# Shaping a minibinder for a transcriptional repressor

How can a small protein grip a surface that mixes aromatic rings, aliphatic groups, charges and glycine backbone? Nonpolar groups favor burial, while polar groups need partners to replace the water they lose. This is the problem posed by a transcriptional repressor from unclassified Candidatus Rokubacteria.

Target sequence, possibly a single domain: MIALLADRGYRLTAPRRQILDVLLASGTPLSAAGIHRRLENRRINLASVYRTIWVLLGLEALRATDAIGGEKRFELADPLGAHHHHLICQDCGRIEDLEGCPLEERVLRAVNRRVRRSRRFRIVEHELRLIGACADCDGAGRRTRARRRP

Starting minibinder, 83 residues: MSARIETKYLIVEIEETEESIRVVLTLKKTGEILVAELPKSKIKIDEDAAVLLYEFLAENGYGDDESIAMDAMMSLFEFFKNN

Computed backbone of the complex, before any changes:
């Protein structure tokens, strides 16, 4: 994360470092106000939090999520790594988050290197959609699943 | 210099004049229009403008509306990036 930011010319000032530390320590996405409340240095104002969020979104180091009521939440994005992938039940349409990336980090790095060398293209994120049957659907129709063809 | 930025919750129109940056926020849900004048004399860096805009939003009852505040702030920073 820090090396990627430096490679992009991002200057890691003390306030920006503290905002990143709050995001790193959080196990859940935070709103801008949530980040601000968690800062130990109370001299860092909310505008600096918004500025840091904006810069990090532009560098694709943050991921934004809409919460209930349209409130935006933010979490650190790994360039190719830990993010919320989706399990999609093709039978009932349930969408579940898969914590962590099921792809090996070495595979993701190899793809990124190949694309960067061959295409002048910078990968900033990926989404893995894994389509199958959830526990409720798989348990109920295991032996008849072959009859459910598209 | 001017820009029009449409976000999920706002239409944001930003116009730089000789003495100020004028920010017109149209709230998509209600149609309400808010007009902020950000004096350039108080703006040395883009974070100064963001503080002024946030104070304006708070004075108009939107200080706790993070969706409105975020859309407004991101639009303002995008304007500075492109100019």
């Amino acid at each position: 994360m820090i090396a990627l930011l430096a490679d992009r010319g991002y200057r890691l000032t003390a306030p920006r470092r503290q905002i990143l530390d709050v995001l790193l320590a959080s196990g859940t996405p935070l709103s801008a106000a949530g980040i601000h409340r968690r800062l130990e240095n109370r001299r860092i104002n909310l505008a600096s939090v918004y500025r840091t969020i904006w810069v990090l979104l532009g560098l694709e180091a943050l991921r934004a999520t809409d919460a209930i009521g349209g409130e935006k939440r933010f979490e650190l994005a790994d360039p190719l790594g830990a993010h919320h992938h989706h399990l999609i039940c093709q039978d009932c349409g349930r969408i579940e988050d898969l914590e962590g990336c099921p792809l090996e980090e070495r595979v993701l790095r190899a793809v990124n290197r190949r694309v960067r060398r061959s295409r002048r293209f910078r990968i900033v994120e990926h989404e893995l959609r894994l389509i199958g049957a959830c526990a409720d659907c798989d348990g109920a129709g295991r032996r008849t699943r072959a009859r459910r063809r598209p | 210099m001017s820009a029009r930025i449409e976000t999920k919750y706002l239409i944001v129109e930003i116009e730089e004049t000789e003495e100020s940056i004028r920010v017109v926020l149209t709230l998509k849900k209600t149609g309400e229009i808010l007009v902020a004048e950000l004096p350039k004399s108080k703006i040395k860096i883009d974070e100064d403008a963001a503080v002024l805009l946030y104070e304006f939003l708070a004075e108009n009852g939107y200080g706790d509306d993070e969706s409105i505040a975020m859309d407004a702030m991101m639009s303002l920073f995008e304007f500075f990036k492109n100019n």

All structures and binding effects here are predicted by computation, and none is measured. Each candidate makes substitutions in the template, the best binder so far.

## 1. E47S and M73K

Problem: Would E47S in the binder's first helix, with M73K in its second, count as affinity-maturing?

Solution: No, predicted affinity erodes. The pair removes a negative charge and adds a positive one, but neither design can be placed reliably on the target, so contacts offer no explanation.

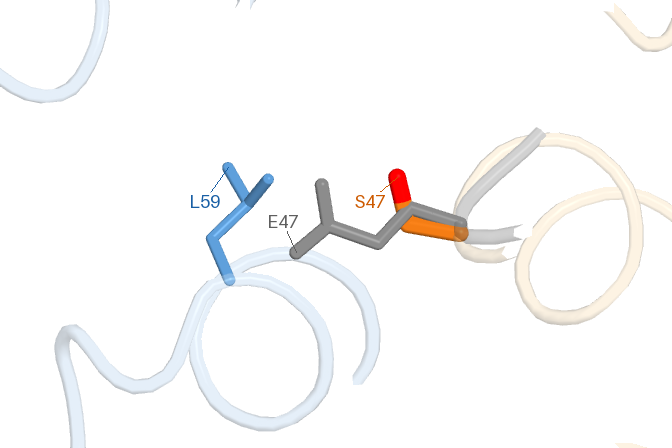
E47S near target Leu59, with the old binder overlaid on the new pose, the old side chain gray, the new orange and the target blue. Each close-up shows one of several predicted models, with close polar atoms joined by dashes; the text counts only contacts that most of the models share.

## 2. E47M

Problem: How would binding shift if the binder took on E47M alone?

Solution: It is predicted to weaken. Methionine replaces a carboxylate with a nonpolar chain, and the binding geometry remains uncertain. The starting design stays the template.

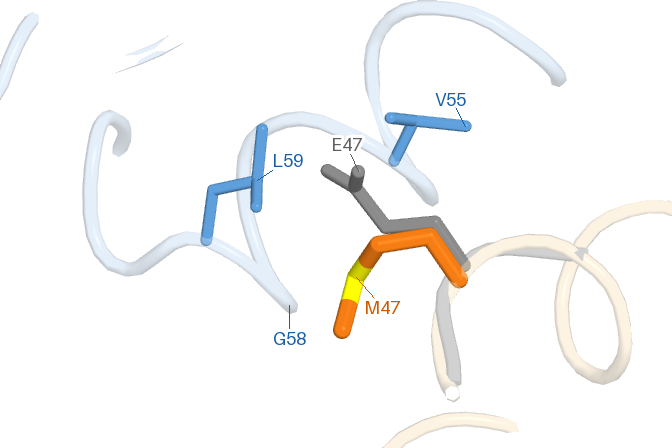
E47M near target Val55, Gly58 and Leu59, with the old binder overlaid on the new pose.

## 3. F77H

Problem: Is F77H, in the second helix, bad news for binding?

Solution: Yes, the prediction worsens, and it is dropped. Histidine's ring is smaller and more polar, but without a dependable pose the cause is unknown.

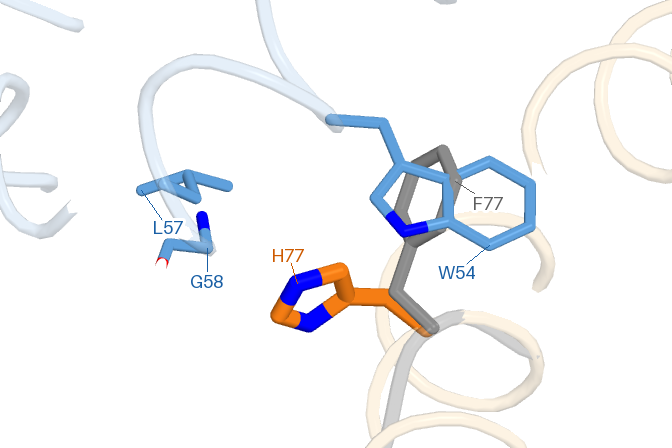
F77H near target Trp54, Leu57 and Gly58, with the old binder overlaid on the new pose.

## 4. E66D and M70L

Problem: Would E66D with M70L, both in the second helix, mature affinity?

Solution: No, computed affinity falls, and neither is kept. One shortens an acid and the other introduces a branched hydrophobe. The pose is still unresolved, and their effects cannot be separated.

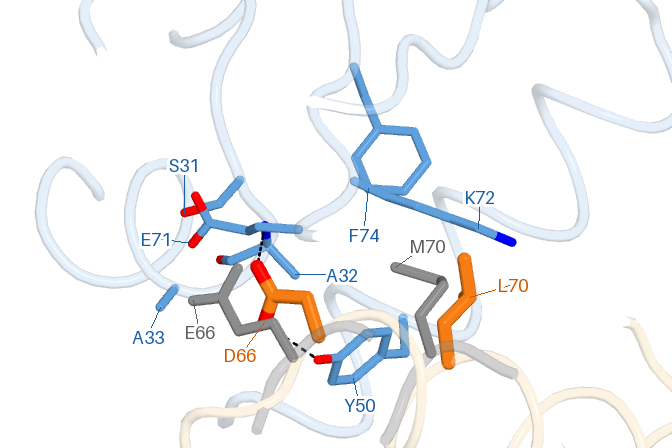
E66D and M70L near target Ser31, Ala32, Ala33, Tyr50, Glu71, Lys72 and Phe74.

## 5. I45E

Problem: How would binding shift with I45E, in a binder loop?

Solution: It is predicted to strengthen, and this becomes the template. The binder now adopts a credible pose, yet its Glu45 makes no lasting contact with the target. A charge may suit this loop better than a hydrophobe, but direct contacts do not explain the gain.

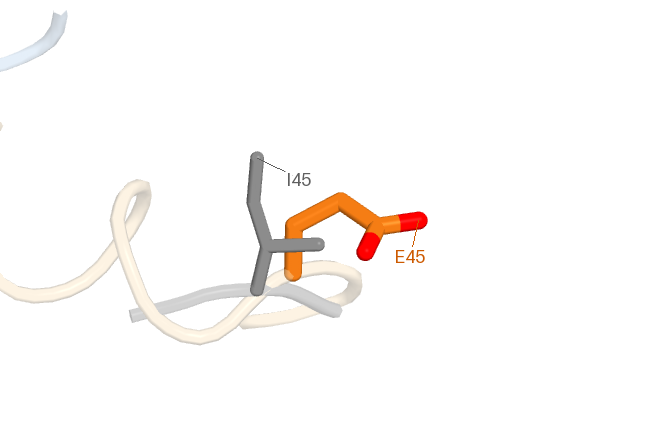
I45E, with the old binder overlaid on the new pose and no target residue close enough to draw.

## 6. E66P and F77I

Problem: Are E66P and F77I together bad news for binding?

Solution: Yes, predicted binding is far worse, and the template stands. There, binder Glu66 hydrogen-bonds to the backbone of target Ala32 and Ala33, while binder Phe77 rests against target Trp54, Leu57 and Gly58. The candidate has no reliable pose. Proline lacks the carboxylate and isoleucine lacks the ring, so either could be responsible.

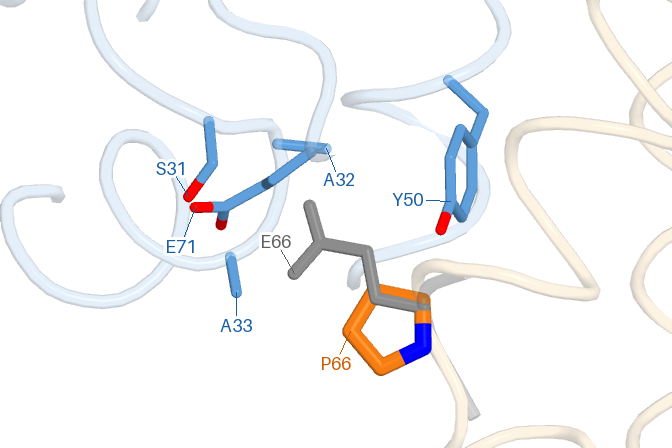
E66P near target Ser31, Ala32, Ala33 and Glu71, with the candidate overlaid on the earlier pose.

## 7. F77H

Problem: Would F77H mature affinity now that the binder carries Glu45?

Solution: No, predicted affinity declines, so binder Phe77 stays. Its ring covers target Trp54, Leu57 and Gly58, whereas histidine leaves the pose uncertain. This particular template may depend on that nonpolar contact.

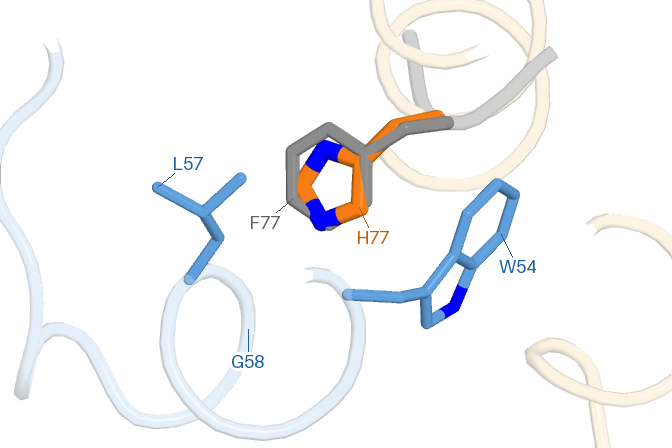
F77H beside target Trp54, Leu57 and Gly58.

## 8. L76Y

Problem: How would binding respond to L76Y, in the second helix?

Solution: It is expected to weaken, so binder Leu76 remains. Leucine touches target Trp54, and with tyrosine the binder has no clear placement. The larger, hydroxyl-bearing ring may fit poorly there.

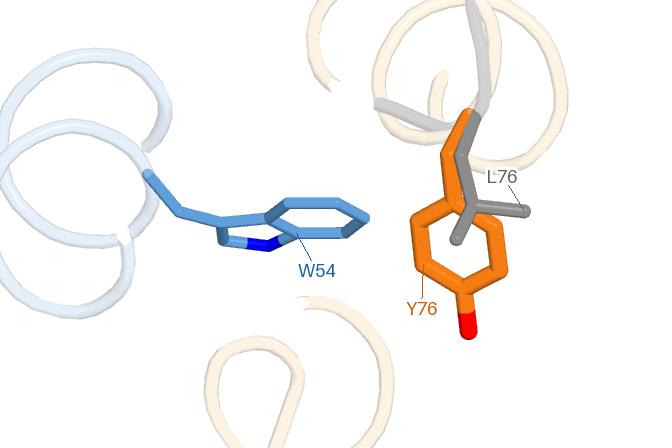
L76Y beside target Trp54, with the candidate overlaid on the earlier pose.

## 9. K8Y

Problem: Is K8Y, in a binder loop, bad news for binding?

Solution: No, it is very good news: the large predicted gain makes this the template. Binder Lys8 hydrogen-bonds to the backbone of target Gly69, whereas tyrosine lies against target Gly69 and Gly70. Glycines leave backbone accessible, which plausibly suits a flat ring. Elsewhere, binder Glu66 gains packing against target Ala32, and binder Met73 loses touch with target Tyr50.

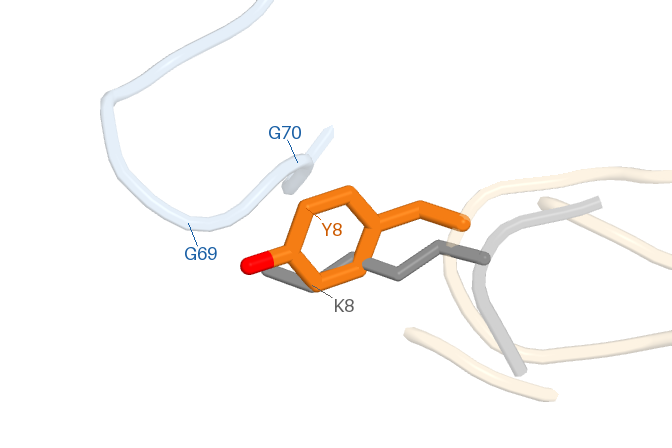
K8Y beside target Gly69 and Gly70.

## 10. M73I

Problem: Would M73I be considered affinity-maturing?

Solution: Yes, modelled affinity improves, and it is carried forward. Binder Met73 touches only target Trp54, while isoleucine also reaches target Tyr50. A stiffer, branched side chain may fit these neighboring rings more snugly.

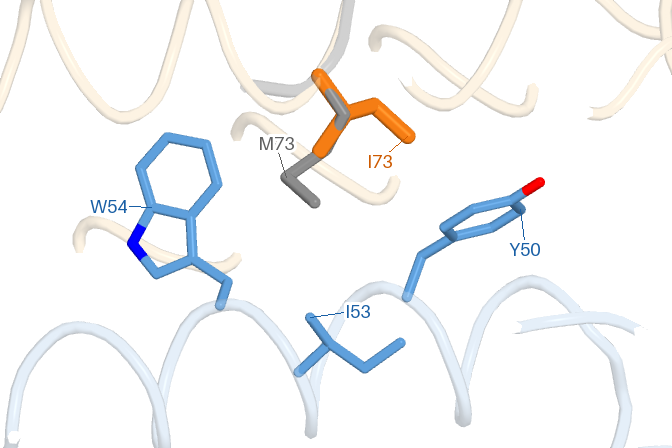
M73I beside target Tyr50, Ile53 and Trp54.

## 11. Y9D

Problem: How would binding shift with the loop substitution Y9D?

Solution: It is predicted to weaken greatly, so binder Tyr9 stays. Tyrosine hydrogen-bonds to the backbone of target Gly69, while aspartate finds no stable partner. It is probably too short, and its carboxylate cannot donate a hydrogen bond.

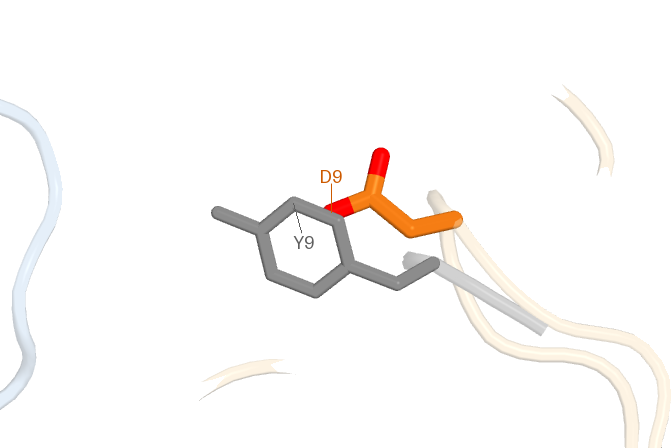
Y9D, with the old binder overlaid on the new pose and no target residue close enough to draw.

## 12. Y9R and D48E

Problem: Is Y9R, paired with D48E in the first helix, bad news?

Solution: Yes, predicted binding drops sharply, and both are discarded. In the template, Tyr9 bonds to target Gly69, and binder Asp48 forms a salt bridge with target Arg51. Arginine can donate hydrogen bonds and glutamate keeps the charge, yet the pose becomes uncertain. Shape or reach may matter at either position.

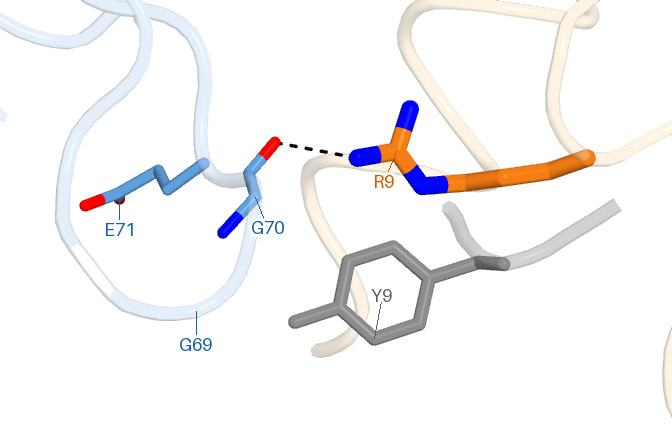
Y9R near target Gly69, Gly70 and Glu71.

## 13. F77H

Problem: Would F77H mature affinity in a template carrying Tyr8 and Ile73?

Solution: No, predicted affinity stays about flat, and the template is unchanged. Histidine keeps contact with target Trp54 and Leu57, gives up packing against target Gly58, and hydrogen-bonds to the backbone of Trp54 and Gly58. Those bonds may just repay the cost of burying a polar ring.

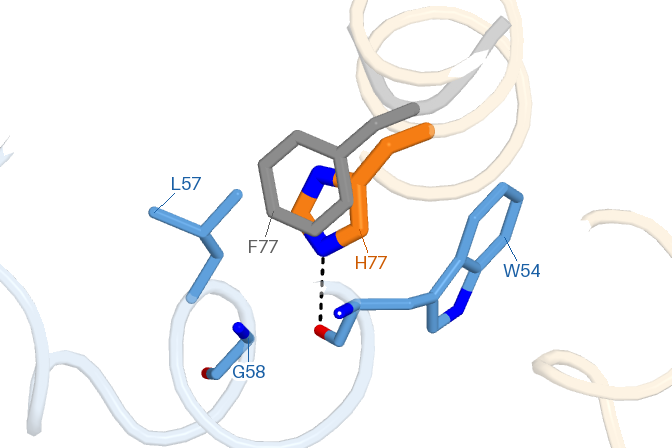
F77H near target Trp54, Leu57 and Gly58.

## 14. E66L and L76F

Problem: How would binding shift if the binder took on E66L and L76F?

Solution: It is expected to weaken severely, and neither is kept. Leucine cannot reproduce the glutamate's hydrogen bonds to target Ala32 and Ala33, and phenylalanine may crowd target Trp54. With no trustworthy pose, either explanation remains possible.

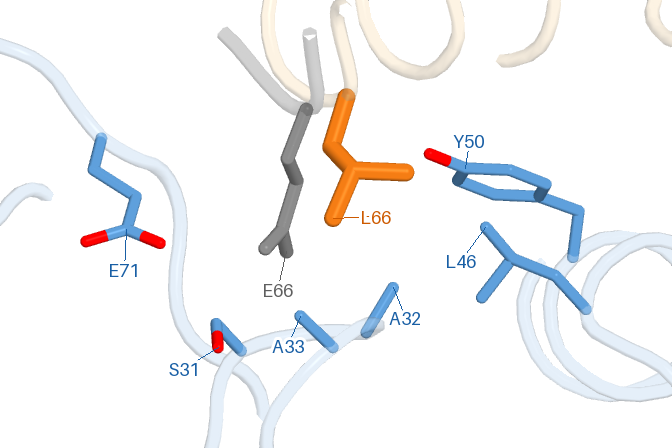
E66L near target Ser31, Ala32, Ala33, Leu46, Tyr50 and Glu71.

## 15. A69T and F77H

Problem: Are A69T and F77H, both in the second helix, bad news?

Solution: No, predicted binding improves, and both enter the template. Binder Thr69 touches target Tyr50, as alanine does, and binder His77 again bonds to the backbone of target Trp54 and Gly58. Since F77H alone is neutral on the same template, threonine appears to tip the balance, perhaps by filling more space. Whether it needs the histidine is untested.

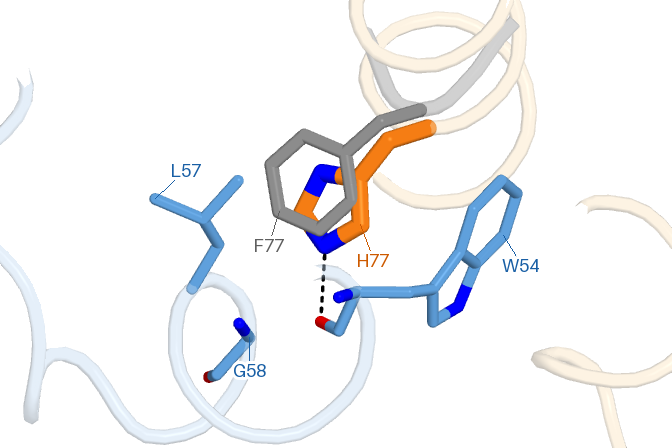
F77H alongside target Trp54, Leu57 and Gly58.

## 16. E66R

Problem: Would the charge reversal E66R mature affinity?

Solution: No, computed affinity erodes, and the template stands. Binder Glu66 lies near target Glu71, so a positive charge might seem attractive. But glutamate nestles against target Ser31, Ala32 and Ala33 and bonds to the alanines' backbone, while arginine holds no persistent contact. Those interactions apparently outweigh the repulsion.

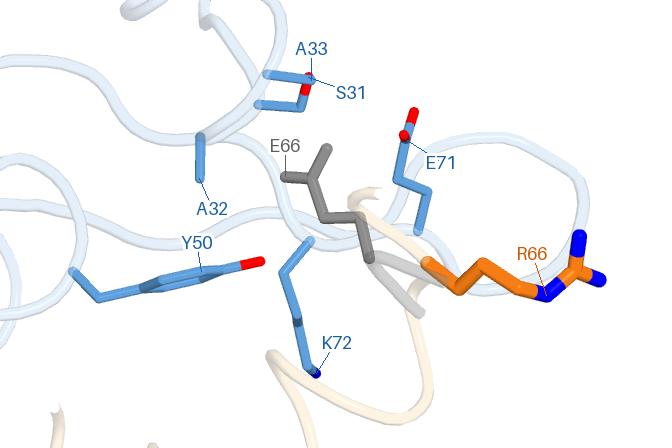
E66R near target Ser31, Ala32, Ala33, Glu71 and Lys72.

## What this target wants

The best design is candidate 15, carrying K8Y, I45E, A69T, M73I and F77H. It is predicted to bind far better than the start, with a confidently modelled interface.

Final sequence: MSARIETYYLIVEIEETEESIRVVLTLKKTGEILVAELPKSKIKEDEDAAVLLYEFLAENGYGDDESITMDAIMSLHEFFKNN

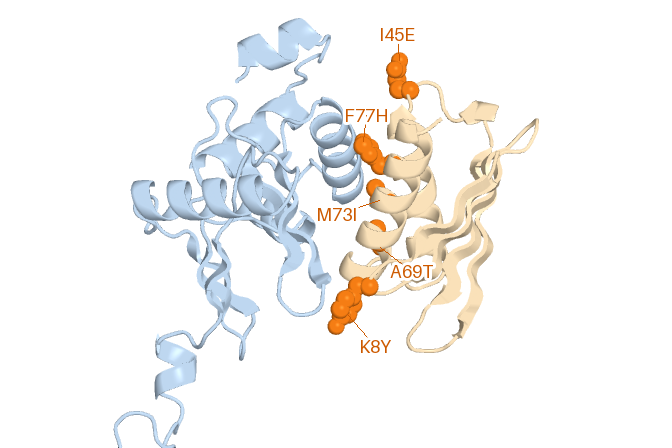
The final complex, with the target pale blue, the binder pale orange and side chains that differ from the start as orange spheres.

The predictions favor largely nonpolar cover for target Tyr50 and Trp54. Binder Ile73 spans both, with binder Tyr54, Thr69 and Met70 against the tyrosine and binder Ala50, Leu76, His77 and Phe80 against the tryptophan. Binder Met70 and Met74 extend this surface to target Lys72 and Phe74. Histidine at binder position 77 depends on context and accompanies a gain only alongside Thr69.

Around this core, they favor binder Tyr8 and Tyr9 by target Gly69, Glu66 on the binder against the backbone of target Ala32 and Ala33, and glutamate at binder position 45, outside the contacts. Binder Glu47 and Asp48 supply salt bridges to target Arg16 and Arg51, respectively.

The predictions argue against replacing binder Tyr9, Glu47 or Glu66, or putting an aromatic ring at binder position 76, although some of that evidence comes from paired substitutions.